# Editing a minibinder against a DUF1579 domain-containing protein

The target, a DUF1579 domain-containing protein from Bacteroidota (possibly one domain of it): MKKITIIVCLLFNGLGANAQEEYYNANIKTQLKDLHVMVGSWEGTGWASNPKTREKMDFTQHEDISYALDSTIIIVKGKGTSNEKIIHDAFAVISNNPNGGYFMTSFLGDGKEGKYELVGSKGNYVWKIPTPQGQVIYTMQITEETWKEVGEFEMEGKRYPFFEMNLKKINN

The starting design, a 76-residue minibinder: RSIESAFDLFRRKFREATGDSSDYSDEEIYRMFLSMLRMYGIDSSTDSEEIERAIEELFDDPYALVLFFVELFAIR

This is the structural model for those sequences.
């Protein structure tokens, strides 16, 4: 009785620890490993089209990107400023897409939100938001030290850049 | 001549620009109309004829229309 109880408790505790590791989906962790290049803190500059004046507005951007839920999701926090005023503040989650690639779900401080497919690999990613007239396209080129991103609106077979940023990693 | 007249014009132009297959409700289109007003700094003191000119200019210029759709739909 005492030896069987001890063995059962040890095995149960060992299995409990292994079961806890199995709680987080290992295949999802593996799929998110390609995105590891994004993880860290980034800062740099960009421009965005001002919708009223149509002129480019320069901004400074900071991105903080981290794992959560034992590396089964990635948290993206982006803040942009121009003339020391906040012009962009966003929170996003990158998650696995069981049909291939990822989802990115974004929430902006102006109240807009959405979840759409994020596709790509090896530092080259595309995020597309379908609209009735066309689509918004964000194209990302990410290395260990640099992040270049361009936002374009596609309509009637033409692409109109409205945003660009170039960031450098400040924490590895 | 009223804000209702301006909304009627905006709704017609928006449906023309997005196609008949668009499934936006009148309430959704109204929120987009309010977004246009906000984007251009239009308020209650703005003449209705000026609002209607802004609507026509918006839908007649592909680049202006692009920037409006970016304002509506960009979420990065």
């Amino acid at each position: 009785m005492k030896k069987i109880t001890i063995i059962v408790c040890l095995l149960f505790n060992g299995l409990g620890a292994n079961a806890q590791e199995e709680y987080y989906n290992a295949n999802i962790k593996t799929q998110l490993k390609d995105l590891h290049v994004m993880v860290g803190s980034w800062e740099g500059t960009g421009w965005a089209s001002n919708p009223k004046t149509r002129e480019k507005m320069d901004f400074t951007q900071h991105e903080d990107i981290s794992y959560a839920l034992d590396s089964t999701i990635i948290i993206v926090k982006g803040k942009g400023t121009s003339n020391e005023k906040i012009i962009h503040d966003a929170f996003a989650v990158i998650s696995n897409n069981p049909n291939g690639g990822y989802f990115m779900t974004s929430f902006l401080g102006d109240g807009k939100e959405g979840k759409y497919e994020l596709v790509g690999s090896k530092g080259n990613y595309v995020w597309k938001i379908p609209t009735p007239q066309g689509q918004v396209i964000y194209t990302m080129q990410i290395t260990e030290e640099t992040w270049k991103e361009v936002g374009e609106f596609e309509m009637e077979g033409k692409r109109y850049p409205f945003f660009e940023m170039n960031l450098k990693k400040i924490n590895n | 001549r009223s804000i209702e007249s301006a909304f009627d014009l905006f709704r017609r132009k928006f449906r023309e620009a997005t196609g008949d297959s668009s499934d936006y409700s009148d309430e959704e289109i109204y929120r987009m109309f309010l977004s246009m007003l906000r984007m251009y700094g239009i308020d209650s003191s703005t003449d209705s004829e000026e609002i209607e000119r802004a609507i026509e200019e918006l839908f007649d210029d592909p680049y202006a229309l692009v920037l409006f759709f970016v304002e509506l739909f960009a979420i990065r």

The site consists mostly of the target's strands, with some loop residues. The binder's fourth helix lies against the target's aromatic F153, Y160 and F162, and its tail reaches W127, Y138 and the acidic E63 and E149. Its first and second helices meet target loops at P132 and P51, respectively.

Every structure and binding outcome described here is computed rather than measured. All edits are to the binder, and each step starts from the best design so far.

## 1. What does F14W do?

Predicted binding is improved. In the first helix, F14 has no steady contact with the target, whereas tryptophan just reaches target P132. The larger ring may help cover the proline, though so light a contact is a thin explanation. F14W is carried forward.

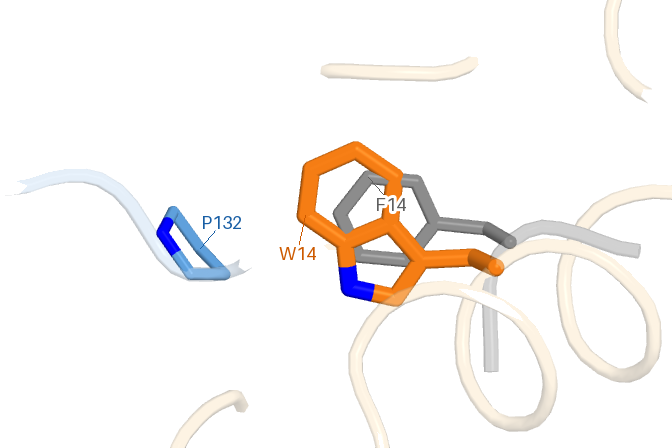
F14W beside target P132, with the old side chain in gray, the new one in orange and the target in blue. Only one of the repeated predictions is pictured each time, with dashes for its possible hydrogen bonds; the text goes by what most predictions agree on, which may be fewer bonds.

## 2. How does Y40D + F69Y fare?

The pair is computed to be about neutral and is not kept. Binder position 40 only grazes target K52 with either side chain. In the fourth helix, F69 rests on target Q133 and F153; tyrosine keeps both, hydrogen-bonds to Q133 and reaches M155. The added contacts bring the pair no net benefit.

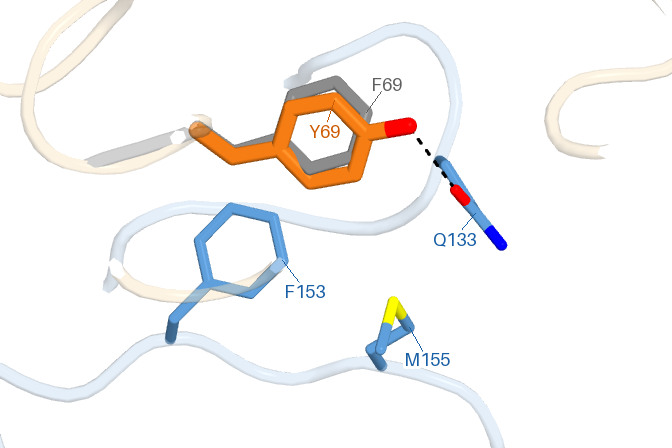
F69Y with target Q133, F153 and M155.

## 3. What happens with Y24E?

Predicted binding is essentially unchanged, so Y24 stays. This binder loop position lies against target P132 as either tyrosine or glutamate, which suggests that the contact does not need a ring.

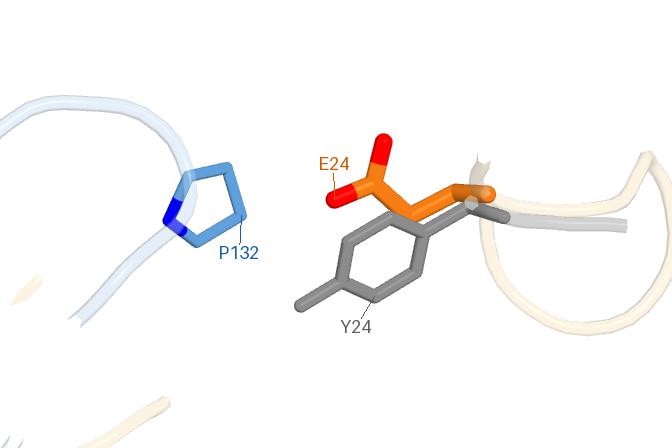
Y24E next to target P132.

## 4. What comes of M39I?

The edit is computed to be roughly neutral and is set aside. M39, in the second helix, rests on target P51. Isoleucine, also hydrophobic, keeps that contact and adds target K52. Binder L67, E71 and I75 gain packing too, without an evident advantage.

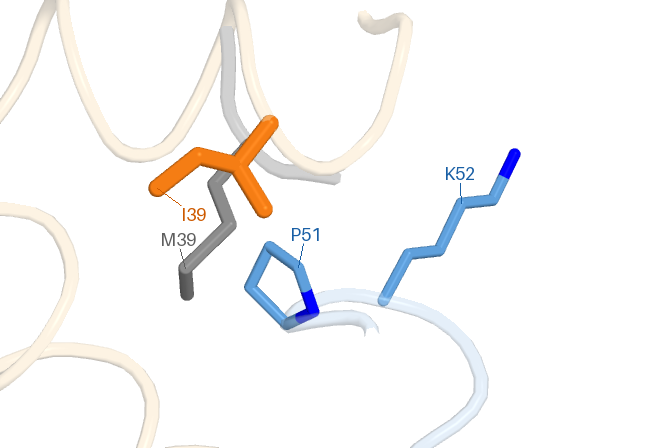
M39I with target P51 and K52.

## 5. What is the effect of V66A + I75L?

Together they are computed to be favorable. In the fourth helix, alanine keeps valine's contacts with target F153 and Y160 using less bulk. In the tail, leucine lies where isoleucine does, against target K112, G114, Y116, W127 and I129. It exchanges packing on S106 for L108 and E113, and its backbone hydrogen-bonds to Y138 as well as S106.

Elsewhere, binder L67 gains contact with target S49, and binder R76 loses a backbone hydrogen bond to target H88. Leucine branches farther from the backbone and may fit this pocket better, but neither edit can be credited alone. Both join F14W in the best design so far.

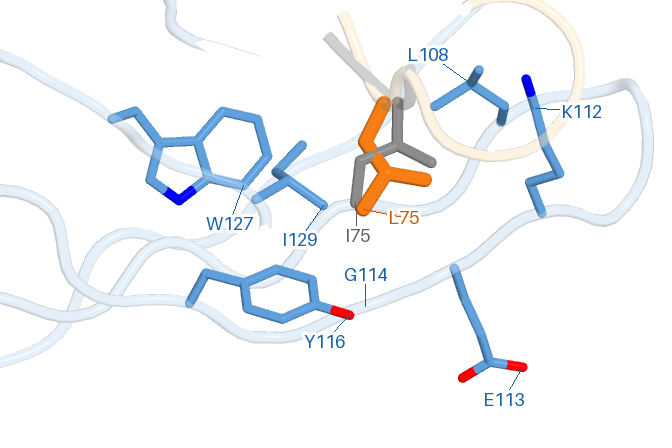
I75L among target L108, K112, E113, G114, Y116, W127 and I129.

## 6. What does S48A do?

It leaves predicted binding about unchanged and is not adopted. Neither serine nor alanine at this third-helix position makes lasting contact with the target, so removing the hydroxyl has little to alter at the interface.

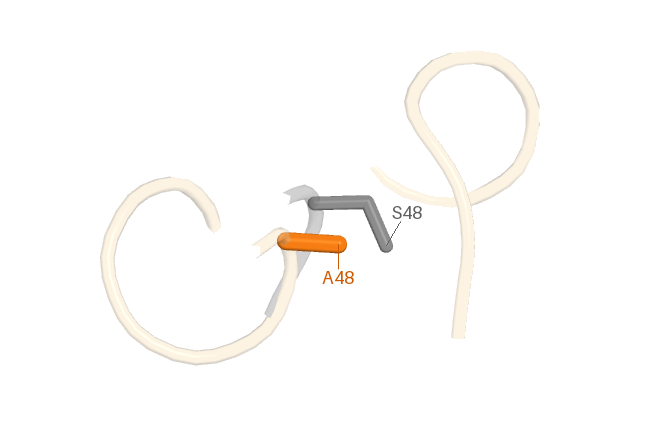
S48A, with no target residue near enough to draw.

## 7. How does Y40Q + R76Y fare?

Predicted binding is reduced, and the pair is dropped. The binder's terminal R76 forms salt bridges with target E63 and E149. Tyrosine stays against target W127 and Y138 and hydrogen-bonds to E63, but has no positive charge to offer the acids. Glutamine at binder position 40 loosens the contact with target K52.

Binder Y63 gains a hydrogen bond to target S49, while binder W14 and L75 lose their packing on P132 and L108, respectively. The missing salt bridges are a plausible cause, though this step alone cannot separate the edits.

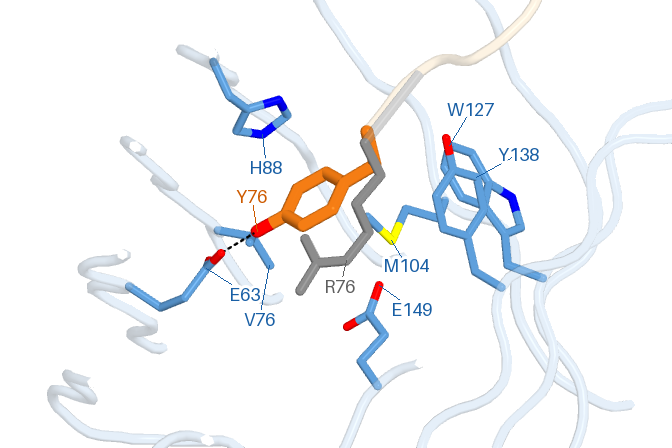
R76Y among target residues including E63, H88, W127, Y138 and E149.

## 8. What happens with A66W?

This edit is computed to be unfavorable, so A66 remains. Tryptophan adds target F162 to alanine's contacts with F153 and Y160. However, binder Y63 comes away from target Y160, binder L67 leaves target S49, and binder E71 approaches the like-charged target D110. The large ring probably keeps the helix from settling against the aromatic patch.

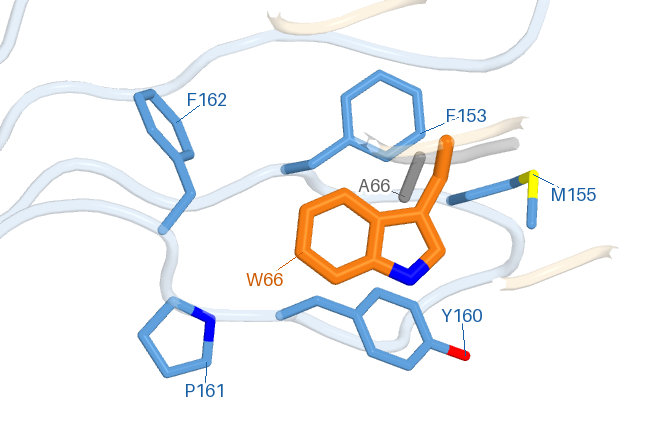
A66W with target F153, M155, Y160, P161 and F162.

## 9. What comes of T18A + Y63E?

The result is reduced predicted binding, and neither edit is kept. Binder position 18 touches target P132 as either threonine or alanine. In the fourth helix, Y63 lies against target R54 and Y160; glutamate keeps Y160 and forms a salt bridge with R54. That charge pair may not repay the loss of the ring, but T18A could also be responsible.

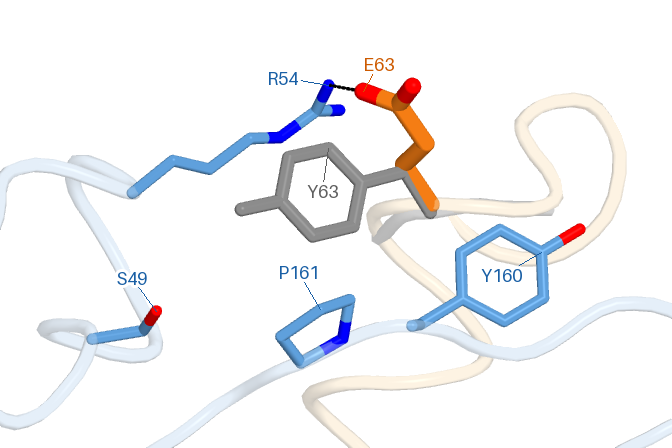
Y63E with target S49, R54, Y160 and P161.

## 10. What does Y40Q do alone?

Predicted binding is effectively unchanged, and Y40 stays. As in step 7, glutamine only brushes target K52, where tyrosine makes fuller contact, and binder Y63 gains a hydrogen bond to target S49. Since this is tolerated, R76Y is the likely source of the loss in step 7.

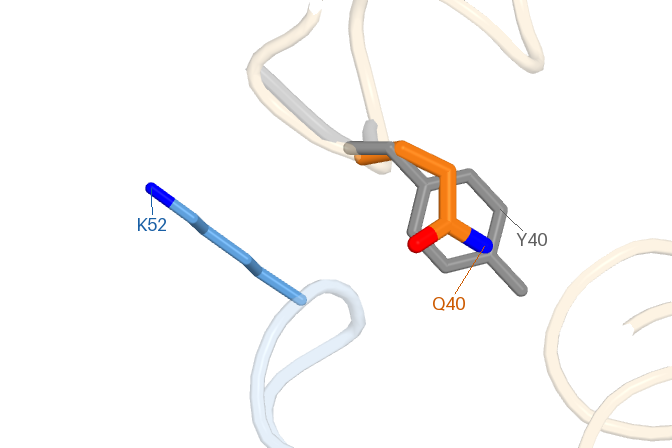
Y40Q beside target K52.

## 11. What is the effect of T18R + L67Y?

The combination is computed to be unfavorable and is discarded. Arginine keeps threonine's contact with target P132 and hydrogen-bonds to its backbone. In the fourth helix, tyrosine retains leucine's contacts with target S49 and P51, adds R54, Y160, P161 and F162, and hydrogen-bonds to the backbone of P161. These richer contacts do not explain the loss, and neither edit is tested alone.

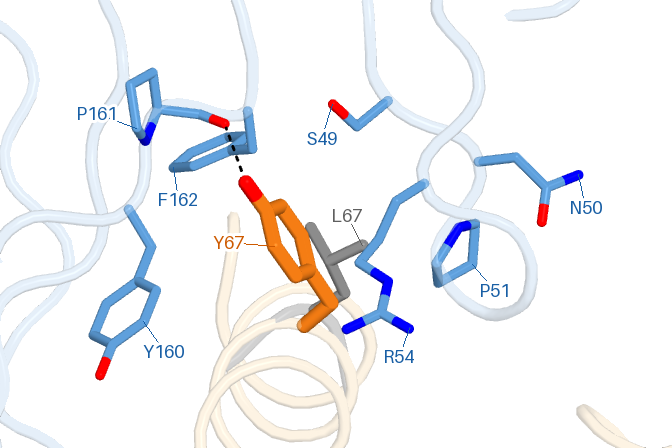
L67Y among target residues including S49, P51, R54, Y160, P161 and F162.

## 12. How does S21K fare?

It is computed to be about neutral and is not retained. This binder loop position has no steady target partner as serine or lysine. Binder W14 loses its packing on target P132 at no apparent cost, a hint that this contact may not be the whole explanation for step 1.

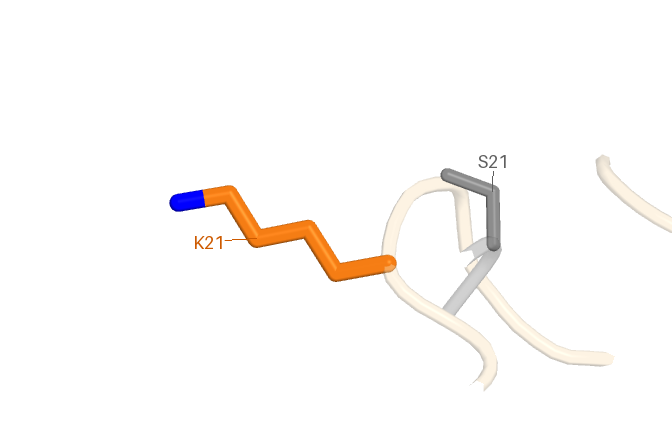
S21K, with no target residue close enough to show.

## 13. What happens with A66K + R76Y?

Predicted binding is greatly reduced, and both edits are dropped. Tyrosine again gives up arginine's salt bridges to target E63 and E149, although it hydrogen-bonds to E63 and reaches M104 and M165. Lysine adds target M155 to alanine's contacts with F153 and Y160, placing a long, charged side chain on a largely nonpolar patch.

As with A66W, binder Y63 leaves target Y160 and binder E71 nears target D110. The loss is larger than in step 7, suggesting that A66K adds its own penalty.

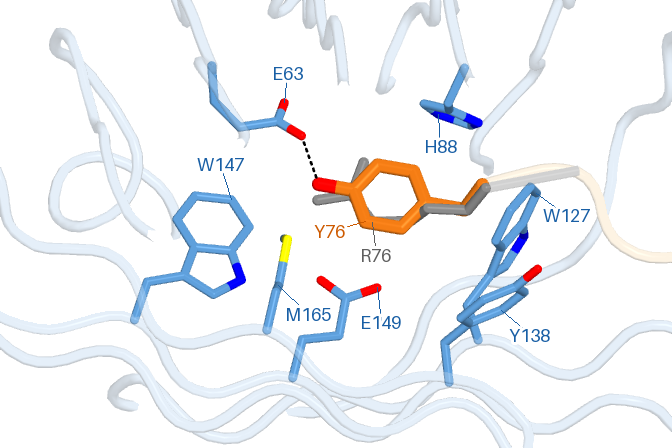
R76Y with target E63, H88, W127, Y138, W147, E149 and M165.

## 14. What does M39I do with A66 and L75 in place?

Once again predicted binding is about unchanged, and M39 stays. Isoleucine preserves methionine's contact with target P51 and adds K52, as in step 4. Either hydrophobic side chain appears to serve.

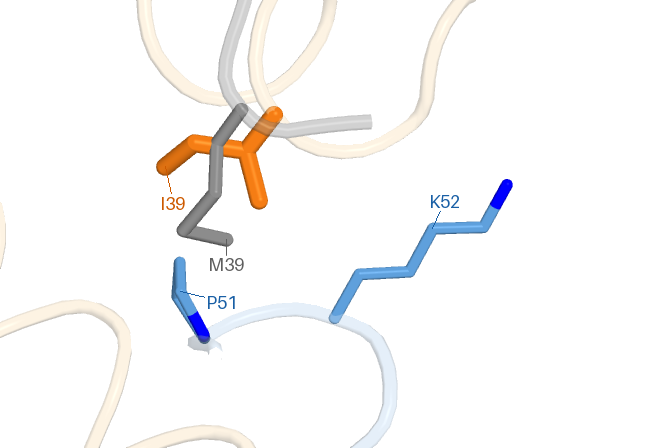
M39I beside target P51 and K52.

## 15. What comes of V70F + L75N?

The pair is computed to be strongly unfavorable and is not kept. Before the edits, binder V70 sits on target F153 and F162, and binder L75 occupies the pocket lined by target L108, Y116, W127 and I129. Afterwards, the prediction cannot place the binder reliably, so there are no new contacts to interpret. Phenylalanine may crowd the aromatic patch, polar asparagine may suit the pocket poorly, or both.

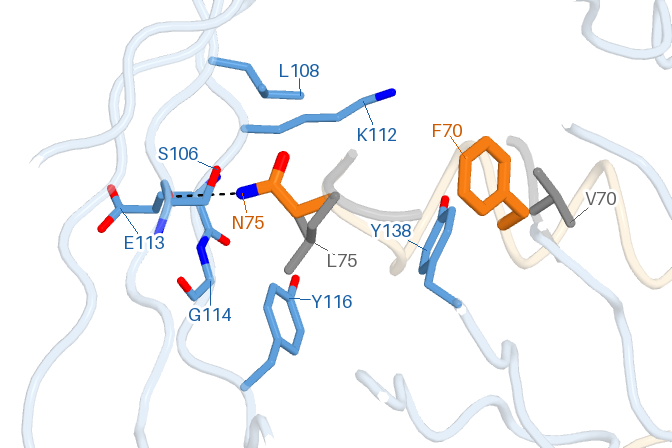
V70F + L75N, with target residues including S106, L108, K112, Y116 and Y138.

## 16. What is the effect of M39E + L72H?

Predicted binding is sharply reduced, and the pair is discarded. Glutamate loses methionine's packing on target P51 and only skims K52. In the fourth helix, position 72 has marginal contact with target K112 as either leucine or histidine. Uncovering the proline may matter, or the polar replacements may disturb the binder's own packing, but the contacts do not settle which edit causes so large a loss.

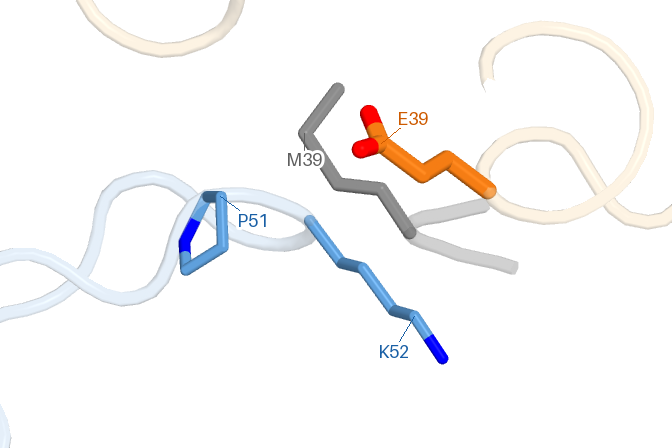
M39E with target P51 and K52.

## Which design is best overall?

It carries F14W + V66A + I75L. Its predicted binding is greatly improved over the start, and its interface is modelled with confidence.

The final sequence: RSIESAFDLFRRKWREATGDSSDYSDEEIYRMFLSMLRMYGIDSSTDSEEIERAIEELFDDPYALALFFVELFALR

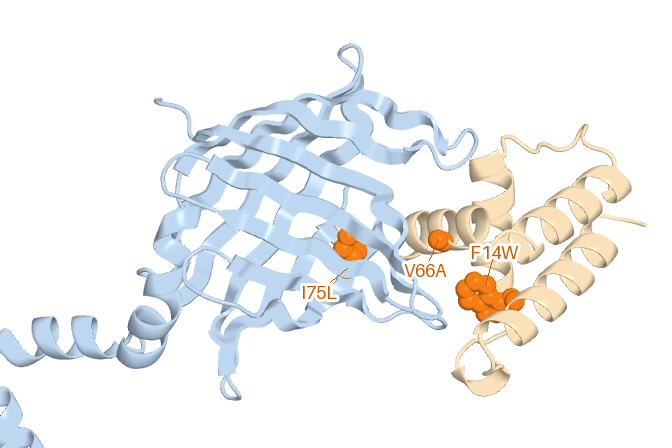
The final complex, with the target in pale blue, the binder in pale orange and the side chains that differ from the start as orange spheres.

## What does this target want from a binder?

The predictions favor an interface carried by the binder's fourth helix and tail. In the tail, they favor a hydrophobic residue such as leucine at 75, seated against target L108, Y116, W127 and I129, and arginine at 76 to pair with target E63 and E149. Backbone hydrogen bonds to target K112, S106 and Y138 accompany these contacts.

Along the helix, the favored design sets small A66 and compact V70 against the target's aromatic patch, flanked by binder Y63, L67, F69 and F73. Farther out, the predictions favor tryptophan at 14 near target P132 and accept methionine or isoleucine at 39 against target P51. Binder positions 21, 24, 40 and 48 tolerate the replacements tried.

The clearest things to avoid are bulk at 66 and replacing the arginine at 76 with an uncharged ring. The predictions also disfavor T18A + Y63E, T18R + L67Y, V70F + L75N and M39E + L72H, although these are judged only as pairs. Overall, they favor side chains whose size and charge match the site, and extra contacts alone do not reliably improve predicted binding.